# Editing an antibody Fv against a bacterial cytoplasmic protein

The target was a bacterial cytoplasmic protein, or possibly one domain of it. Its binding site combined strands bearing aromatic, sulfur-containing and acidic side chains with neighboring loops and short helical stretches.

Target sequence: MSQHWFEVKSNEGIVEVMLGWDTPLQWYHMCIDFSIHSSEDPLYTNLAEPDPYSVTLEYLQSVLERFEITDIEIKPGTTGLYEELLKDKQLNR

Starting antibody Fv: VH: EVQLVQSGAEVKKPGASVKVSCKASGYTYTVYLMHWVRQAPGQGLEWIGYILFGRDITTYARKFQGRVTMTADTSTSTVYMELSSLRSEDTAVYYCARLYMGLRKRFFYWGQGTLVTVSS VL: DVQVTQSPSSLSASVGDRVTITCRSSQSYDPYNFYSSLSWYLHKPGKAPQLLIYEVSNRASGVPDRFSGSGSGTDFTLTISSLQPEDFATYYCQQLYDYPATFGQGTKVEIK

Predicted starting complex, target first:
Amino acid sequence: MSQHWFEVKSNEGIVEVMLGWDTPLQWYHMCIDFSIHSSEDPLYTNLAEPDPYSVTLEYLQSVLERFEITDIEIKPGTTGLYEELLKDKQLNR
Amino acid sequence: EVQLVQSGAEVKKPGASVKVSCKASGYTYTVYLMHWVRQAPGQGLEWIGYILFGRDITTYARKFQGRVTMTADTSTSTVYMELSSLRSEDTAVYYCARLYMGLRKRFFYWGQGTLVTVSS
Amino acid sequence: DVQVTQSPSSLSASVGDRVTITCRSSQSYDPYNFYSSLSWYLHKPGKAPQLLIYEVSNRASGVPDRFSGSGSGTDFTLTISSLQPEDFATYYCQQLYDYPATFGQGTKVEIK
């Protein structure tokens, strides 16, 4: 499975973001979390989506935008992250 | 406050089935990973599998594949673990445990345990 | 599957002793893997397991500072700097890597 880790600014403060391809569950995963020492739930997890199998990279970009996260871009032809995530799925990694 | 409350102790005969419940309360999400772990007398902790509550997606350890079924009742926030074709070596305390849904995975929240005794 | 081996299987100690328990895993720990976690649990009969240490060295909320964890790669250590009466229990290391979760066989710490 693939995992891309970031520490970035958001409208909830500094957050840790991880996203990639979830090999056991066969979908894209993303988590936005404030602190690893908290026992509370994360700010965002794809597991809470109504249908995690329907989540697209474009949808994940829209989630980043809801949190006002601008230092991560999931867009074709920009940072290369979009292409890497497509490759992760294709290679099941 | 997050709490996991399990059903009471069970006594079963070999060949029977047992169904243990775990009711979750005290947190915001209605979708979470509930894991089951057991400890037989004189043995260590052994992972059984998990259910993604709210989606009925399950993964079972190879040892239990074919004998375990995990289900959920979203109306009561309760997960169930059913183990069939019981043997004496299935005598154990069975725990539900919630995997932290965020980053840096850990089992902080555990149920109190359910003793299942399998005897002739 | 990941293999996790603890040493020793049991030990006898007195209150005030320094206790060291080791854990070796067949899979290298990676702090940048979402499912790669190395944790230590305390377990007493009749009680649920209690999380002591997560991510190798982080004490869980409410855990006294006499408990510490260290290690990297495949080799990890739980240290109890001054054993207390409530610390007589069985200790488990646990590695999570892309399921299944794997517990060590346990280390029973008994009063001498």

All structures and outcomes here were computed, not measured, so read every binding effect as a prediction. Antibody residues are labeled heavy or light and numbered sequentially along each chain. Each mutant was compared with the parent sequence, meaning the best design up to that point.

## Heavy V31L/L52F

Predicted binding strength for heavy V31L/L52F was lower than for the parent sequence. Heavy V31 in CDR-H1 had rested against target L47, and heavy L52 in CDR-H2 against target W27. Enlarging both may have crowded this hydrophobic patch, but the mutant could not be placed reliably.

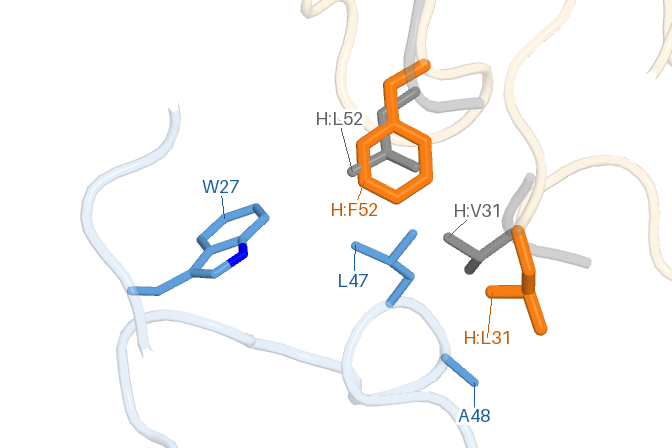
Heavy V31L/L52F near target W27, L47 and A48, with old side chains gray, new ones orange and target residues blue. The close-ups each come from a single predicted structure, whose polar contacts are dashed; the description keeps to bonds found in a majority of the models.

## Heavy L103E/R104S

The heavy L103E/R104S mutant was expected to bind less avidly than the parent sequence. In CDR-H3, heavy L103 had contacted target W5, E16, C31 and D33, while heavy R104 formed a salt bridge with E16. The new arrangement was uncertain, but adding negative charge and removing positive charge plausibly suited this acidic surface poorly.

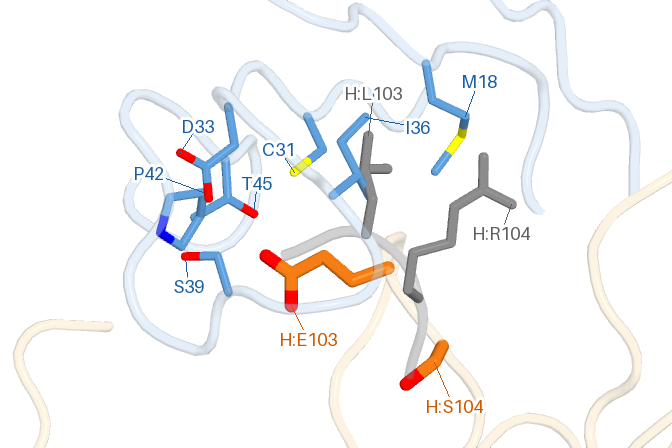
Heavy L103E/R104S near target M18, C31, D33 and I36.

## Heavy Y29W

Computed against the parent sequence, heavy Y29W came out positive for binding and was carried forward. The CDR-H1 tyrosine had hydrogen-bonded to the backbone of target P42. Tryptophan bonded to target D41 instead and stayed against T45 and A48, while heavy R55 gained a hydrogen bond to the target's L47 backbone. Either new bond may have helped.

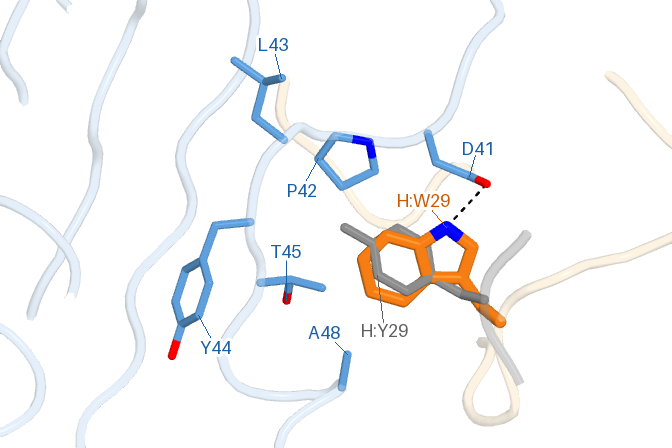
Heavy Y29W beside target D41, P42, T45 and A48.

## Heavy R55N/R104S

Modeled binding strength for heavy R55N/R104S was far lower than for the parent sequence. Heavy R55 in CDR-H2 had hydrogen-bonded to the backbone of target L47 and E49, and heavy R104 had paired with target E16. No dependable structure emerged, though short, neutral replacements probably lacked the arginines' reach and charge.

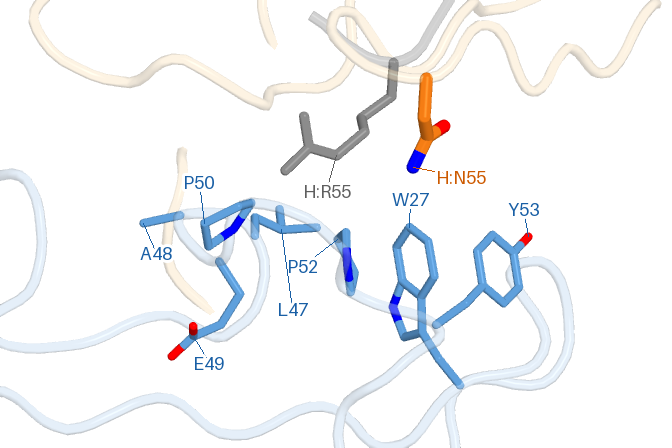
Heavy R55N near target L47, E49 and P52.

## Heavy W29Y/F107Y

The heavy W29Y/F107Y mutant was predicted to bind more avidly than the parent sequence, which it replaced. The antibody shifted: restored heavy Y29 lay against target T45, L47 and A48, without tryptophan's bond to D41. Heavy T30 gained a hydrogen bond to the target's E49 backbone and heavy V31 reached target W27 and P52, while heavy R55 lost its bonds to the target backbone.

The reversion left heavy F107Y as the only difference from the start, isolating it as favorable. Neither ring at this CDR-H3 position touched the target consistently, so the effect was presumably indirect.

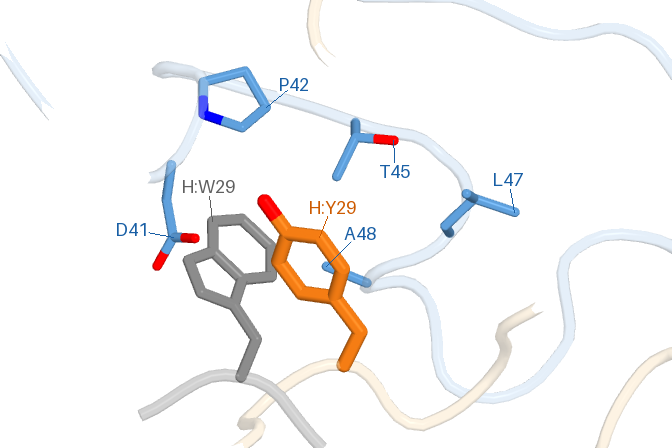
Heavy W29Y beside target D41, T45, L47 and A48.

## Heavy L52A/R106L

Compared with the parent sequence, heavy L52A/R106L had a positive computed effect on binding, and both edits were kept. Heavy L52 had leaned on target L25 and W27, whereas alanine only grazed L25. Heavy position 106, in CDR-H3, made no lasting contact before or after.

Elsewhere, heavy T30 gained a backbone hydrogen bond with target L47, heavy M101 met that same leucine, and heavy Y100 bonded to target D41, although heavy R55 lost a salt bridge to target D51. The loops may have settled more favorably, but neither edit could be credited alone.

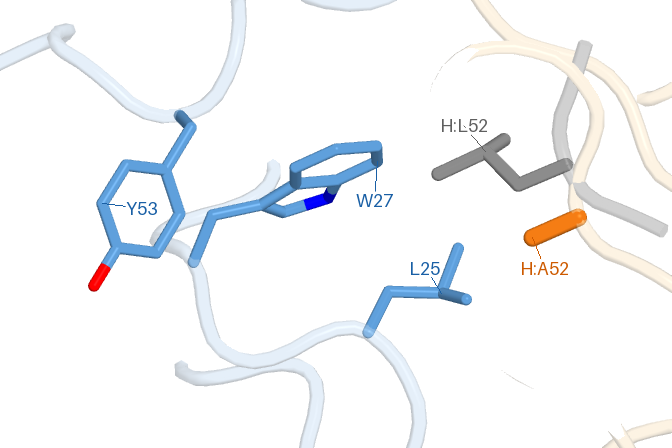
Heavy L52A near target L25, W27 and Y53.

## Heavy A52G/light Y35K

Binding for heavy A52G/light Y35K was predicted to be far weaker than for the parent sequence. Light Y35 in CDR-L1 had nestled against target M1, Q3 and H29, hydrogen-bonding to the histidine. Lysine removed that ring, while glycine may have loosened CDR-H2 near target L25. The mutant's placement was too uncertain to check either idea.

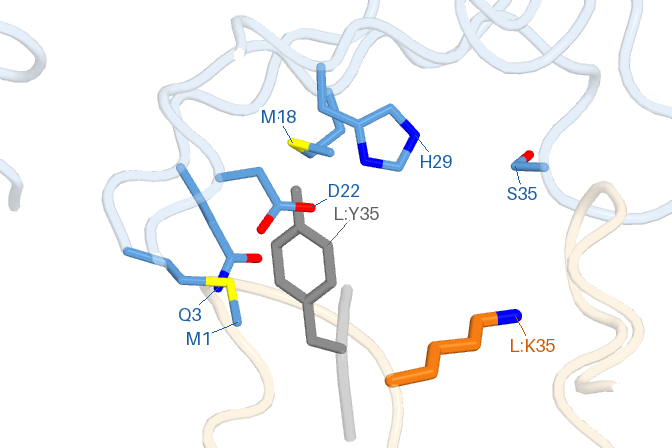
Light Y35K, overlaid on the parent's pose, near target M1, Q3 and H29.

## Light F34Y/Y99M

The light F34Y/Y99M mutant was expected to hold the target less tightly than the parent sequence. Light F34 in CDR-L1 had touched target W5, M18, H29 and C31; tyrosine retained only M18 and a backbone hydrogen bond to Q3. In CDR-L3, light M99 kept target P24 but lost M1, L25 and the hydrogen bond to D22. Both edits thinned the interface, so either could have been responsible.

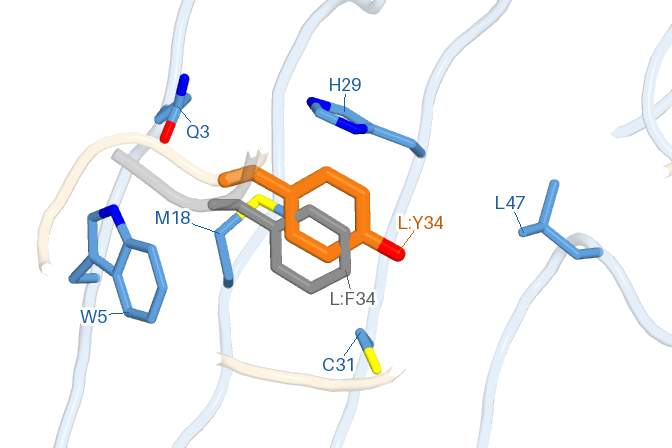
Light F34Y among target W5, M18, H29 and C31.

## Heavy I57Y/light N33H

Computed against the parent sequence, heavy I57Y/light N33H was strongly negative for binding. Heavy position 57, in CDR-H2, traded target L25 for P24. Light position 33, in CDR-L1, kept its hydrogen bond to target Q3, but neighboring light F34 lost target W5 and C31. Preserving a bond apparently did not offset the disturbed packing.

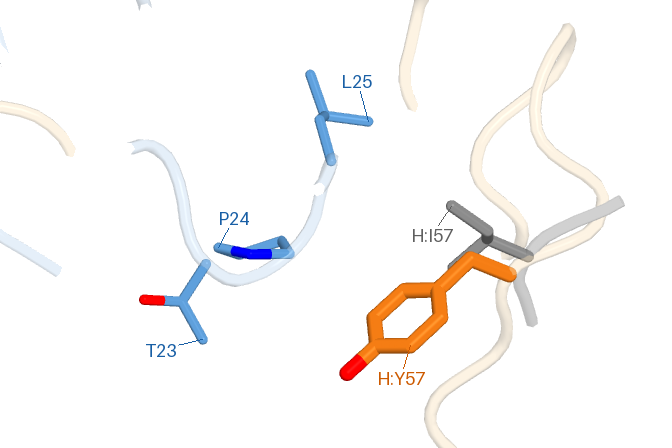
Heavy I57Y beside target T23, P24 and L25.

## Heavy Y29F/I57L

Predicted binding strength for heavy Y29F/I57L fell far below that of the parent sequence. Heavy F29 kept target T45 and L47 and added P42 and A48, while heavy L57 still met target L25. Heavy R104 lost target W5, but other contacts appeared. The contacts did not explain so large a drop from such conservative edits.

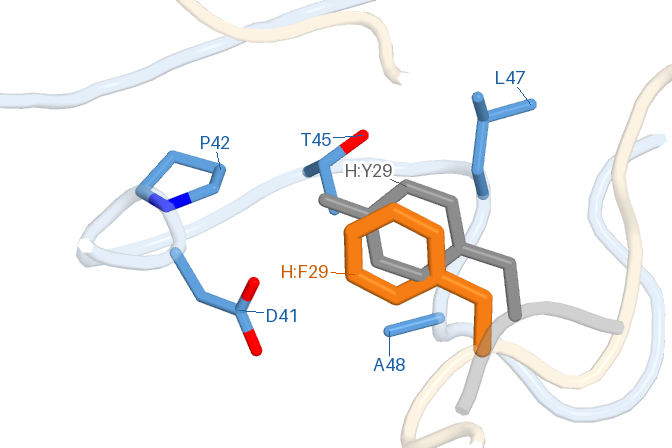
Heavy Y29F near target P42, T45, L47 and A48.

## Heavy K105I

The heavy K105I mutant was predicted to bind far less avidly than the parent sequence. This CDR-H3 lysine had hydrogen-bonded to the backbone of target S38 and E40. An isoleucine side chain cannot donate such bonds to carbonyl oxygens, a likely reason for the loss, although the mutant yielded no trustworthy structure.

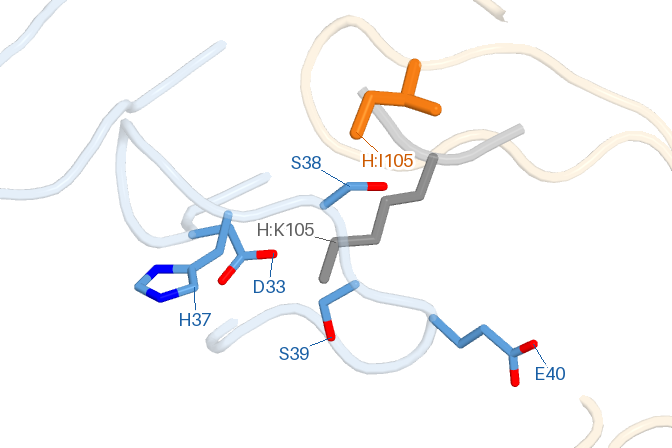
Heavy K105I near target S38, S39 and E40.

## Heavy T30S/R104Y

Relative to the parent sequence, the computed effect of heavy T30S/R104Y on binding was negative. In CDR-H1, serine kept threonine's bond to the target's E49 backbone but lost the P50 contact and the backbone bond with L47. Heavy Y104 still touched target W5, with a neutral hydrogen bond to E16 replacing the salt bridge. The missing methyl group, the missing charge or both may have mattered.

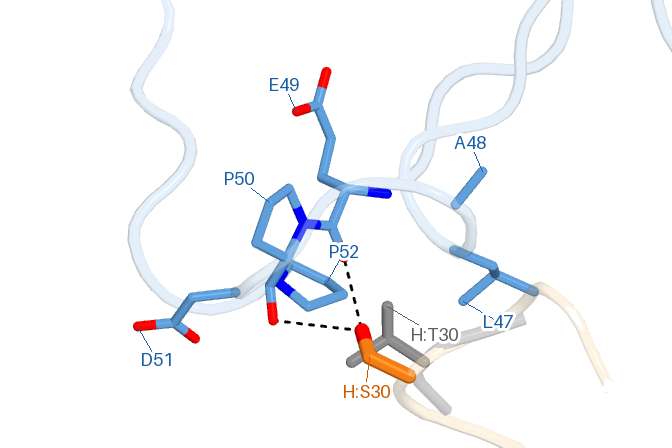
Heavy T30S beside target L47, E49 and P50.

## Heavy L103K/light Y35F

Modeled binding for heavy L103K/light Y35F was much weaker than for the parent sequence. Lysine might seem suited to target E16 and D33, but heavy L103 had also covered W5 and C31, where burying a charge could be costly. Light Y35F removed the hydroxyl available to target H29. How the mutant sat remained unresolved.

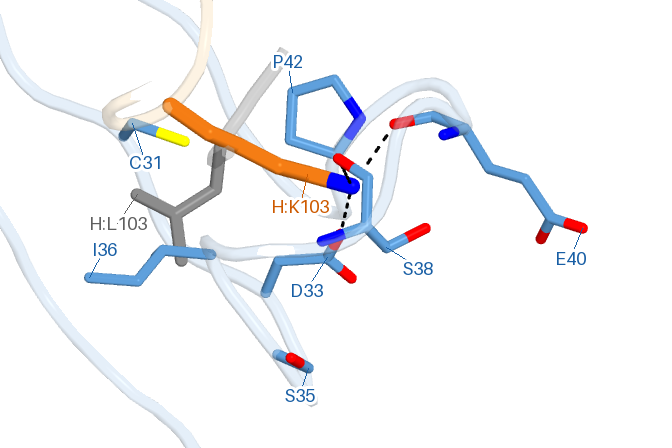
Heavy L103K near target C31, D33 and E40.

## Heavy Y100R/light Y35D

The heavy Y100R/light Y35D mutant was expected to bind much less avidly than the parent sequence. Heavy Y100 in CDR-H3 had hydrogen-bonded to target D41, and light Y35 to target H29. Charged replacements looked complementary on paper, but may have lacked the shape the rings supplied. No reliable complex was obtained.

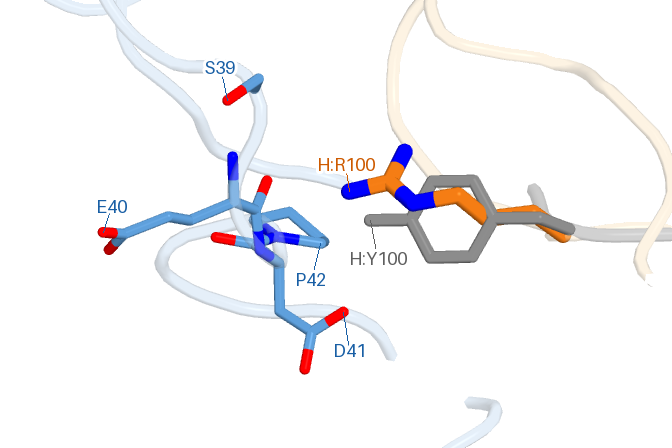
Heavy Y100R, overlaid on the parent's pose, near target E40 and D41.

## Heavy I57M/light Y35F

Computed against the parent sequence, heavy I57M/light Y35F was unfavorable for binding. Heavy M57 stayed on target L25, and light F35 stayed against target M1, Q3 and H29. However, the hydrogen bond to target H29 vanished, and light F34 also lost touch with that histidine. This suggested a role for the hydroxyl without isolating it.

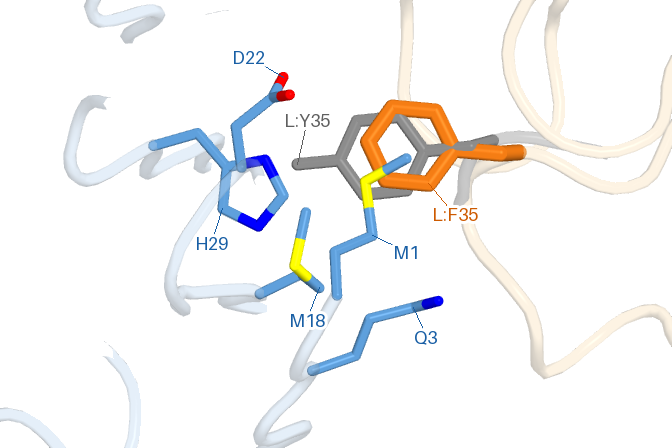
Light Y35F beside target M1, Q3 and H29.

## Heavy V31Y/I57F

Predicted affinity for heavy V31Y/I57F was lower than for the parent sequence. Heavy Y31 retained target W27 and P52, adding D51 and a backbone hydrogen bond with L47. Heavy F57 moved from target L25 to P24, as tyrosine had. Leaving that leucine may have outweighed the gains, or the larger CDR-H1 residue may have carried its own cost.

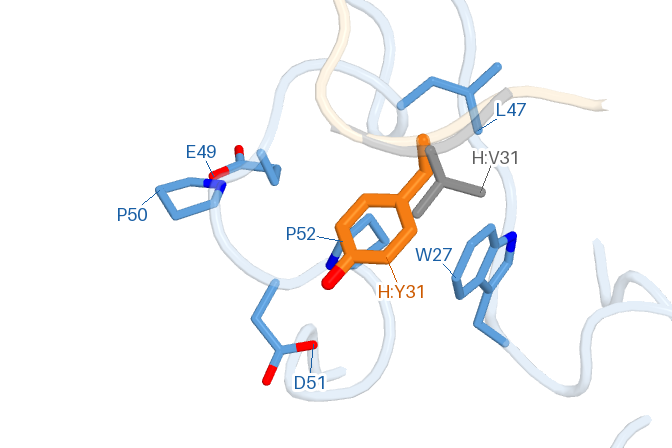
Heavy V31Y near target W27, L47, D51 and P52.

## Heavy Y29P/V31L

The heavy Y29P/V31L mutant was predicted to bind less tightly than the parent sequence. Proline gave up heavy Y29's contacts with target T45 and L47 and found no stable substitute. Heavy L31 kept target W27 and P52 and also engaged L47, apparently too little to compensate for losing the ring or constraining the loop.

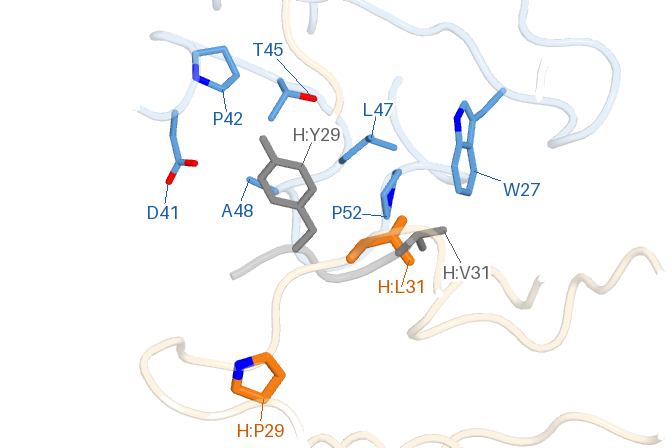
Heavy Y29P/V31L near target W27, T45, L47 and P52.

## Heavy L103W

Set against the parent sequence, heavy L103W had a negative computed effect on binding. Tryptophan kept leucine's contacts with target E16, C31 and D33, reached M18 and H37, and added hydrogen bonds. Yet both it and heavy R104 lost target W5, and heavy K105 lost its bond to target S38. The larger ring probably displaced useful neighboring interactions.

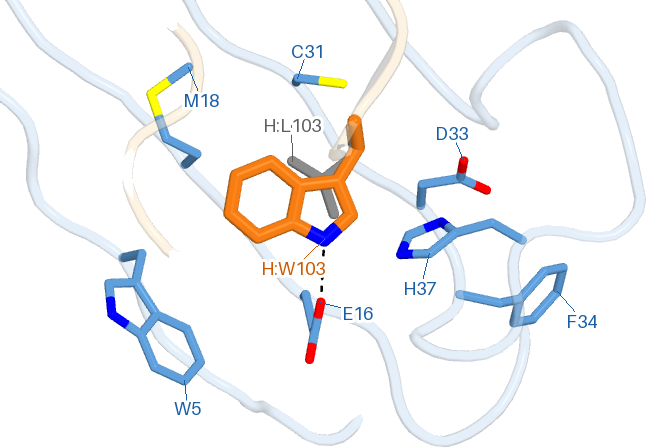
Heavy L103W among target W5, E16, M18, C31, D33 and H37.

## The resulting design

The best design overall carried heavy L52A/R106L/F107Y. It was predicted to bind far better than the start, with a confidently modeled interface.

Final sequence: VH: EVQLVQSGAEVKKPGASVKVSCKASGYTYTVYLMHWVRQAPGQGLEWIGYIAFGRDITTYARKFQGRVTMTADTSTSTVYMELSSLRSEDTAVYYCARLYMGLRKLYFYWGQGTLVTVSS VL: DVQVTQSPSSLSASVGDRVTITCRSSQSYDPYNFYSSLSWYLHKPGKAPQLLIYEVSNRASGVPDRFSGSGSGTDFTLTISSLQPEDFATYYCQQLYDYPATFGQGTKVEIK

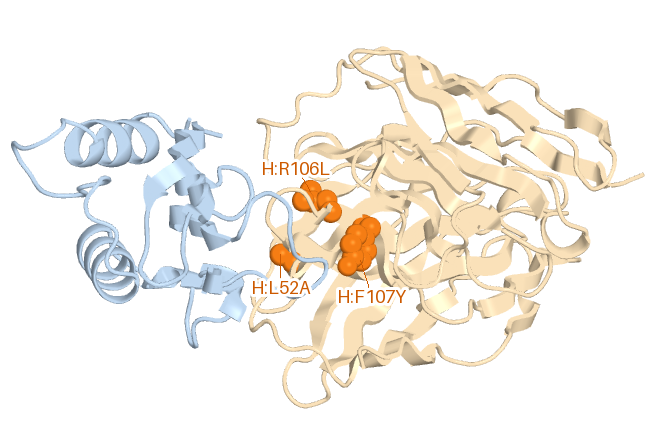
The whole complex, with the target pale blue, the antibody pale orange and side chains differing from the start as orange spheres.

## What this target wants from a binder

In CDR-H3, the predictions favored a medium-sized hydrophobic residue at heavy 103 against target W5 and C31, arginine at heavy 104 for target E16, tyrosine at heavy 100 for target D41, and lysine at heavy 105 for the target's S38 and E40 backbone. Single edits supported heavy L103 and K105 most directly; the other contact preferences rested on paired edits.

Around the target's L47 to Y53 stretch and W27, they favored tyrosine at heavy 29, compact branched residues at heavy 30 and 31, and arginine at heavy 55. Isoleucine at heavy 57 suited target L25. Aromatic light F34, Y35 and Y99 covered the strands and adjoining loops, with the tyrosines bonding to target H29 and D22.

The predictions argued against charging these hydrophobic and aromatic positions, removing the contacting basic side chains, or adding bulk merely to gain contacts. They favored preserving the main interface and tuning its supporting positions, with alanine at heavy 52, leucine at heavy 106 and tyrosine at heavy 107.